# Mutating a nanobody against a Prolixibacter protein

This nanobody covers two helices and their adjoining loops, a patch of greasy side chains mixed with charged ones. The surface belongs to a Prolixibacter protein containing a dinitrogenase iron-molybdenum cofactor biosynthesis domain.

Target: MKTIITSKGSELTALFEKRFGRAAYYCIYDENSESISFIPNEQANAHGGAGTNAAGKMLELGIERIVSGDIGPKAKDVLEKFDVEMISLTDTGQTIEQIIRQLKTK

Starting nanobody: QVQLQESGGGLVQAGGSLRLSCAASGNINSNFILGWYRQAPGKEREFVAGIYSGRTKEADSVKGRFTISRDNAKNTVYLQMNSLKPEDTAVYYCAADDLILDSTYWGQGTQVTVSS

The two are predicted to dock like this:
Amino acid sequence: MKTIITSKGSELTALFEKRFGRAAYYCIYDENSESISFIPNEQANAHGGAGTNAAGKMLELGIERIVSGDIGPKAKDVLEKFDVEMISLTDTGQTIEQIIRQLKTK
Amino acid sequence: QVQLQESGGGLVQAGGSLRLSCAASGNINSNFILGWYRQAPGKEREFVAGIYSGRTKEADSVKGRFTISRDNAKNTVYLQMNSLKPEDTAVYYCAADDLILDSTYWGQGTQVTVSS
Repeated sequence: MKTIITSKGSELTALFEKRFGRAAYYCIYDENSESISFIPNEQANAHGGAGTNAAGKMLELGIERIVSGDIGPKAKDVLEKFDVEMISLTDTGQTIEQIIRQLKTK
Repeated sequence: QVQLQESGGGLVQAGGSLRLSCAASGNINSNFILGWYRQAPGKEREFVAGIYSGRTKEADSVKGRFTISRDNAKNTVYLQMNSLKPEDTAVYYCAADDLILDSTYWGQGTQVTVSS
């Protein structure tokens, strides 16, 4: 399973970012290979469509699950249509590493 | 502006197959989800299958029987319908969802009738 976690930075110690379309980085956690990587969100500062553009990007990357906070209704519709699981977190004080540990114990 | 034209509908016996085609023209771009919906008399229009950037989804009610595909060179989306059942009887609509403008373009529909 490939999981995206929205992140404020490009390292495991970075804080979770609740904004889906405006996150500076996306952390890609591949559960099968246990690989972790970060990609920058080049659309974080777009004038519009950041959420739907991000949803399209997740589909292109083969993402099956998203851990974020604020996902707009249009982005949700796109992701649900293609069976992408969404986990919404409100606690922005966690690091990416802490979130990955929580995903591993489920 | 986007225009959609369906074809390939008709009458078929249960267990049979049909292939629907939808030719898309106009300002179609990568931000559009292309797909198929269907509406039986007295029911709401329901999602059948969608394709976006190579990723496909078929509704649970048709999964394993229907397959959506796209020919980018022809701007055409297809619905291969196998193992048809009488409950698949409906008008099938091609749709293009513009994710940027939050608008949906519809074809005029093609009738599929599955007899027992």

Every structure and outcome here is computed, not measured, and may be mistaken. Numbering runs sequentially along each chain, without an antibody scheme. Each mutant is built on the best design so far, the template, and compared with it.

## 1. R55K/K57L/D97E/D98S

In CDR2, R55 lies against target L59 and F82 and hydrogen-bonds to the target backbone, while K57 pairs with target D83. In CDR3, D97 pairs with target K81 and D98 has no regular partner.

Against the template, R55K/K57L/D97E/D98S loses badly in predicted binding. The mutant has no reliable placement, and the four mutations cannot be judged separately.

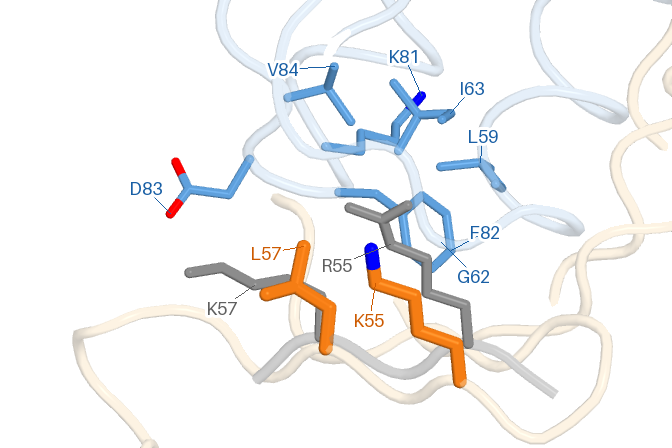
R55K and K57L near target L59, F82 and D83, with old side chains gray, new ones orange and target residues blue. Here and below, any dashes link polar atoms that lie close in one sampled model; only those that persist from model to model count as bonds in the text.

## 2. Y52E

Y52 in CDR2 rests on target G56 and L59. Y52E is likely a major setback, with no convincing bound structure. Glutamate probably cannot cover this nonpolar spot as a ring does, and target E60 may repel it.

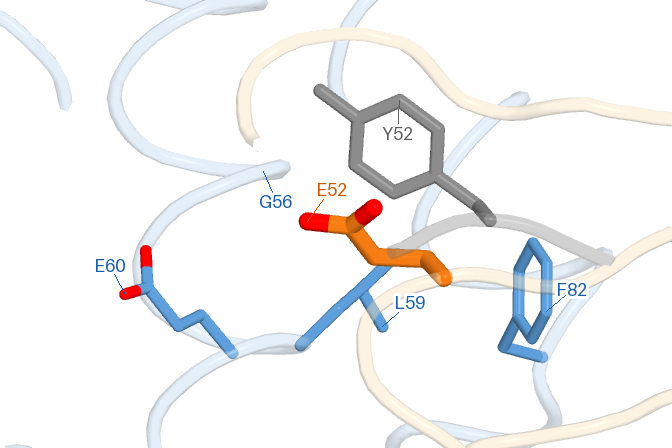
Y52E beside target G56, L59 and E60.

## 3. I33F/Y52N/I100P/D102P

Besides the Y52 ring, this replaces I33 in CDR1, which sits against target V78 and F82. In CDR3, I100 grazes target N53 and D102 pairs with target K74.

Incorporating all four is expected to reduce affinity sharply. The binding mode becomes uncertain; losing the ring or stiffening CDR3 with prolines could each contribute.

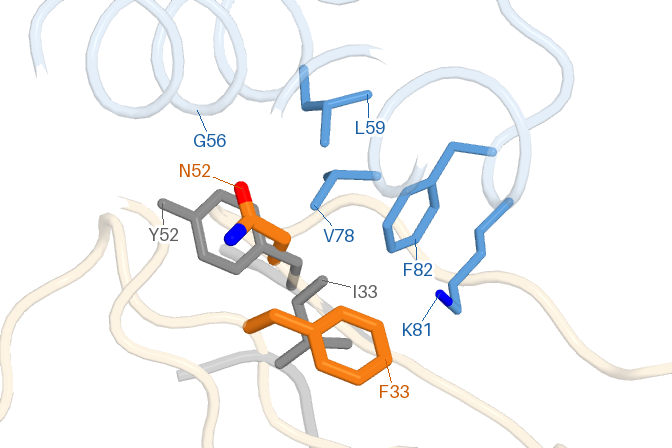
Y52N and I33F near target L59, V78 and F82.

## 4. Y52I/T56L/K57L/L99E

Y52 and K57 change along with T56, which skims target F82, and L99 in CDR3, which contacts target T52 and V78.

The predicted advantage goes heavily to the template. No dependable complex emerges, perhaps because a ring, a salt bridge and a greasy contact are all disturbed.

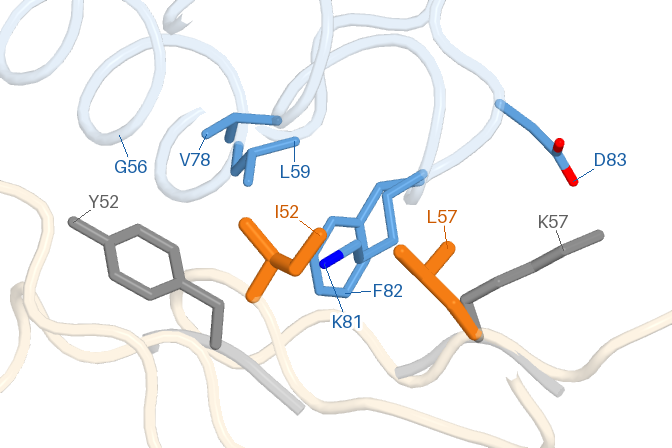
Y52I and K57L, overlaid on the template's pose, near target L59, F82 and D83.

## 5. N31D/I33R/Y52R/K57R

N31 in CDR1 has no lasting contact, whereas I33, Y52 and K57 all touch the target. This set is likely a big step backward, and its position on the target is unresolved. Arginines at 33 and 52 plausibly bring charge to surfaces better served by hydrocarbon.

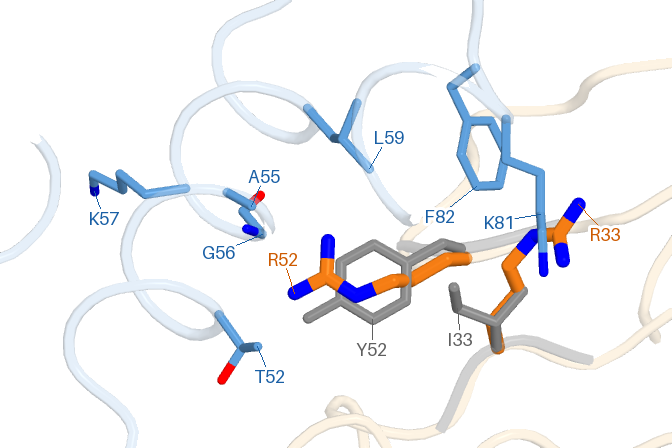
Y52R and I33R, overlaid on the template's pose, near target G56, L59 and F82.

## 6. N31Q

Now the unengaged N31 changes alone. Incorporating N31Q is predicted to leave affinity about the same. Glutamine finds no consistent partner either, which probably explains the tie.

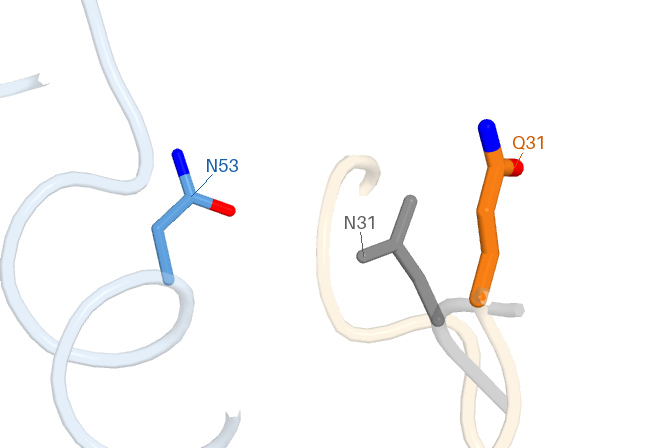
N31Q with target N53.

## 7. K57N

K57 leans on target F82 and D83, forming a salt bridge with the latter. In modelled binding, K57N beats the template and takes its place.

Asparagine keeps the F82 contact and hydrogen-bonds to target D83 and the backbone of target K81. Nanobody framework K63 now pairs with D83, though nanobody D60 also comes near that like charge. The shorter amide may gain a backbone bond while letting another lysine supply the salt bridge.

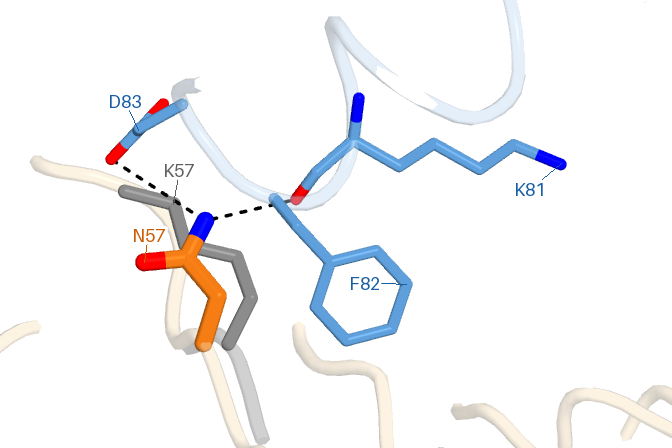
K57N with target K81, F82 and D83.

## 8. G50V

G50 in CDR2 only brushes target F82. G50V is likely a wash. Valine fits against target K81 and F82, but the added contact brings no evident benefit, so the template keeps glycine.

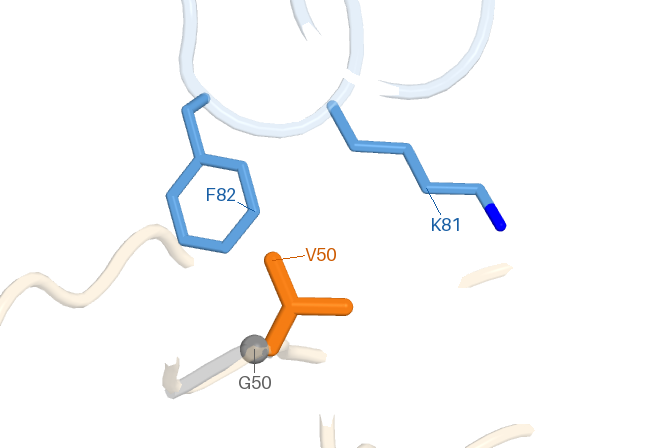
G50V beside target K81 and F82.

## 9. L99M

L99 touches target V78, and its backbone hydrogen-bonds to target T52. Incorporating L99M should barely alter predicted affinity. Methionine preserves both interactions, presumably because it is similarly sized and greasy. Leucine stays.

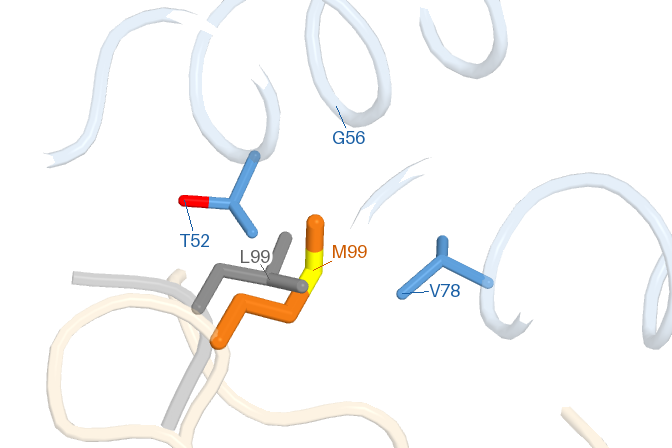
L99M near target T52, G56 and V78.

## 10. I33H/N57S

I33 covers target V78 and F82, and N57 bonds to target K81 and D83. Against I33H/N57S, the template has a wide predicted lead. The mutant lacks a trustworthy pose. A polar histidine may suit the greasy patch poorly, although neither mutation is tested alone.

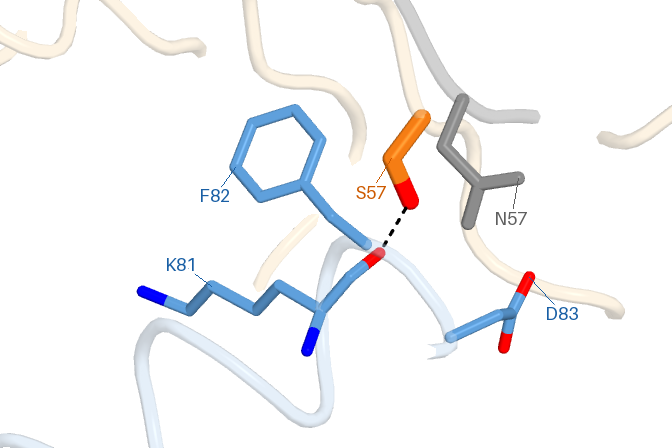
N57S near target K81, F82 and D83.

## 11. T56S/N57S/L99E/D102M

T56 and N57 sit by target F82, L99 meets target T52 and V78, and D102 pairs with target K74. This combination is likely a severe setback.

Both serines keep their predecessors' contacts. E99, however, hardly reaches the target, M102 touches target G49, T52 and K74 without a salt bridge, and nanobody Y52 loses a hydrogen bond to target E60. The CDR3 mutations look the likelier culprits.

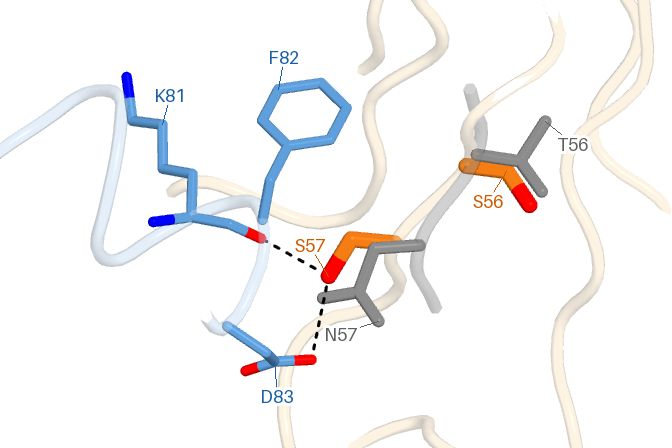
N57S and T56S near target K81, F82 and D83.

## 12. D102E

D102 lies against target K74 in a salt bridge. Incorporating D102E is predicted to boost affinity, and it joins the template.

Glutamate still touches K74 but trades the salt bridge for close contact and a hydrogen bond with target T52. Its extra methylene probably supplies the reach.

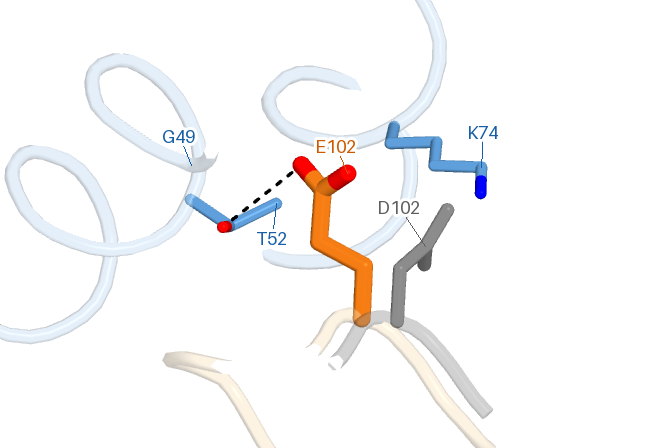
E102 replacing D102 near target G49, T52 and K74.

## 13. G50S/I51V

G50 and I51 in CDR2 each make glancing contact with target F82. In predicted binding, G50S/I51V ties with the template and is not kept. Serine meets F82 and bonds to the backbone of target K81, while valine stays peripheral. Again, extra contact at position 50 shows no clear payoff.

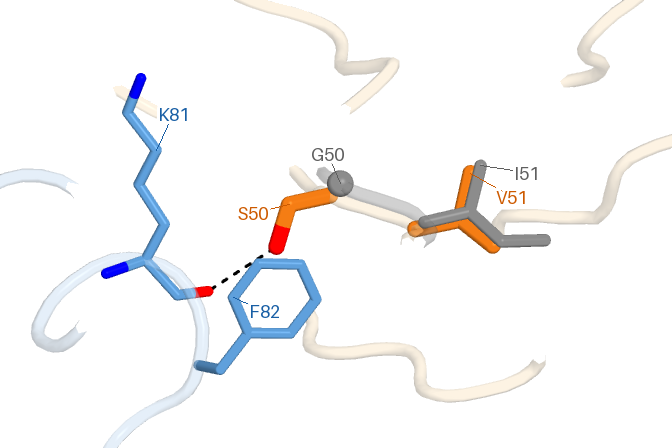
G50S and I51V near target K81 and F82.

## 14. Y52F/D97E

In this template, Y52 contacts target G56, L59, E60 and F82 and hydrogen-bonds to E60. D97 pairs with target K81. Y52F/D97E is likely an improvement and becomes the template.

Phenylalanine keeps all four contacts without the hydrogen bond, suggesting that the ring matters more than the hydroxyl. E97 retains the salt bridge despite approaching the like-charged target D77, and nanobody I100 settles against target N53. Either mutation could account for the gain.

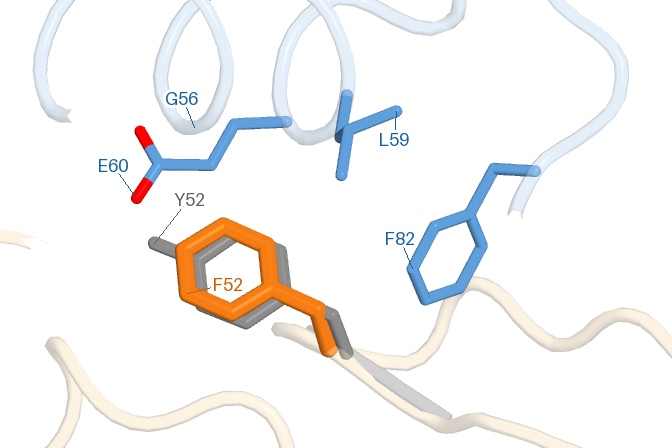
Y52F with target G56, L59, E60 and F82.

## 15. L99Y

L99 nestles against target T52 and V78, with a backbone bond to T52. Incorporating L99Y is expected to cut affinity steeply.

Tyrosine keeps only V78, and nanobody E102 loses its hold on T52 too. The bulky ring probably pushes this part of CDR3 out of place.

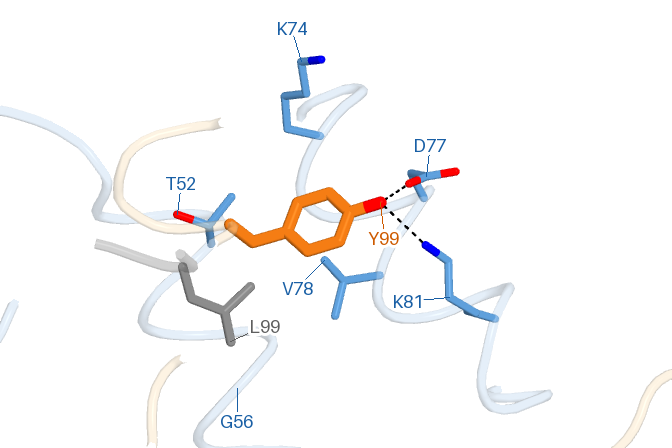
L99Y near target T52, K74 and V78.

## 16. L99H

The same leucine, spanning target T52 and V78, becomes histidine. The template wins by a large margin in modelled binding.

Histidine keeps the backbone bond to T52 and adds another hydrogen bond, but gives up the close fit against both residues. Polar bonds apparently cannot replace a flexible, greasy side chain here.

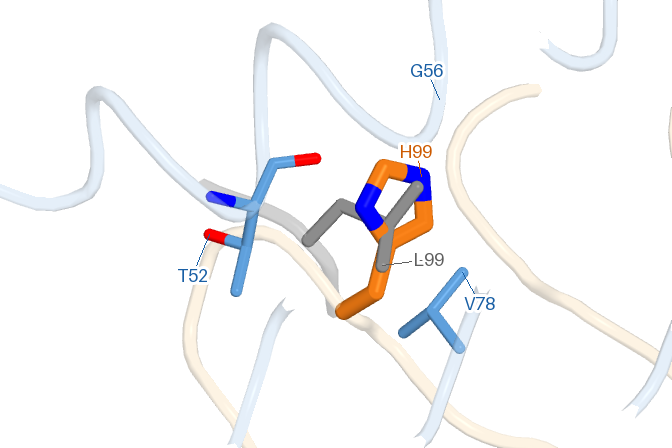
L99H near target T52, G56 and V78.

## 17. N31S/I33L/G54E/L101E

Of these, only I33 consistently touches the target, at V78 and F82. N31, G54 in CDR2 and L101 in CDR3 do not. The set is likely an improvement, and all four enter the template.

L33 covers the same pair, and the other three remain unengaged. Nanobody Y37 gains contact with target K81, and nanobody L99 forms a backbone-to-backbone bond with target N53. Meanwhile, F52 slips off target F82, R55 loses its bond to that residue's backbone, and I100 leaves N53. These mixed shifts don't clearly explain the gain.

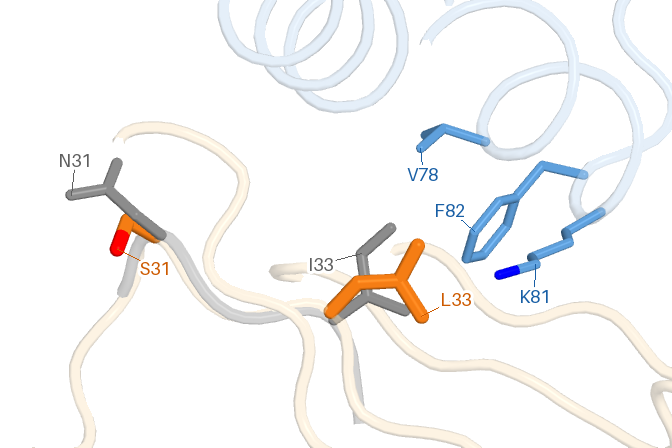
I33L and N31S near target V78, K81 and F82.

## 18. G50Y/I51Q/F52N/N57E

G50 and I51 skim target F82, F52 covers target G56, L59 and E60, and N57 bonds to target K81 and D83. Incorporating this set is predicted to reduce affinity greatly.

No credible binding mode remains. Losing the ring, crowding position 50 and placing an acid near target D83 are all possible causes.

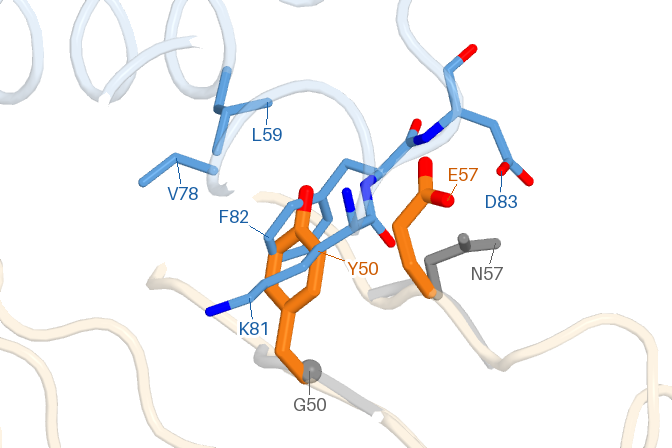
N57E and G50Y, overlaid on the template's pose, near target K81, F82 and D83.

## What this target wants

The best design is mutant 17, carrying N31S/I33L/Y52F/G54E/K57N/D97E/L101E/D102E. Its predicted binding is far better than the starting nanobody's, and its interface is modelled with confidence.

Final nanobody: QVQLQESGGGLVQAGGSLRLSCAASGNINSSFLLGWYRQAPGKEREFVAGIFSERTNEADSVKGRFTISRDNAKNTVYLQMNSLKPEDTAVYYCAAEDLIEESTYWGQGTQVTVSS

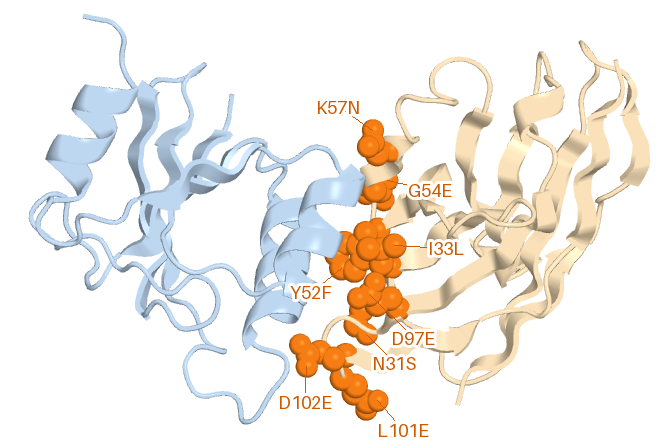
The final complex, with the target pale blue, the nanobody pale orange and mutated side chains as orange spheres.

The predictions favor a greasy center. Nanobody position 52 wants an aromatic ring over target G56 and L59. Position 33 works with leucine or isoleucine against target V78 and F82, and position 99 with leucine or methionine against V78.

Around that center, they favor asparagine at 57 for target D83 and the K81 backbone, and glutamate at 102 to reach target T52. The best design also keeps an acid at 97 and framework Y37 and F47 around target K81, plus R55 against target L59 and F82, though none is tested alone.

The predictions argue against glutamate at 52 and tyrosine or histidine at 99. Polar residues at 33 and glutamate at 99 also look risky, but appear only in combinations. Small substitutions at 31 and 50 make little predicted difference.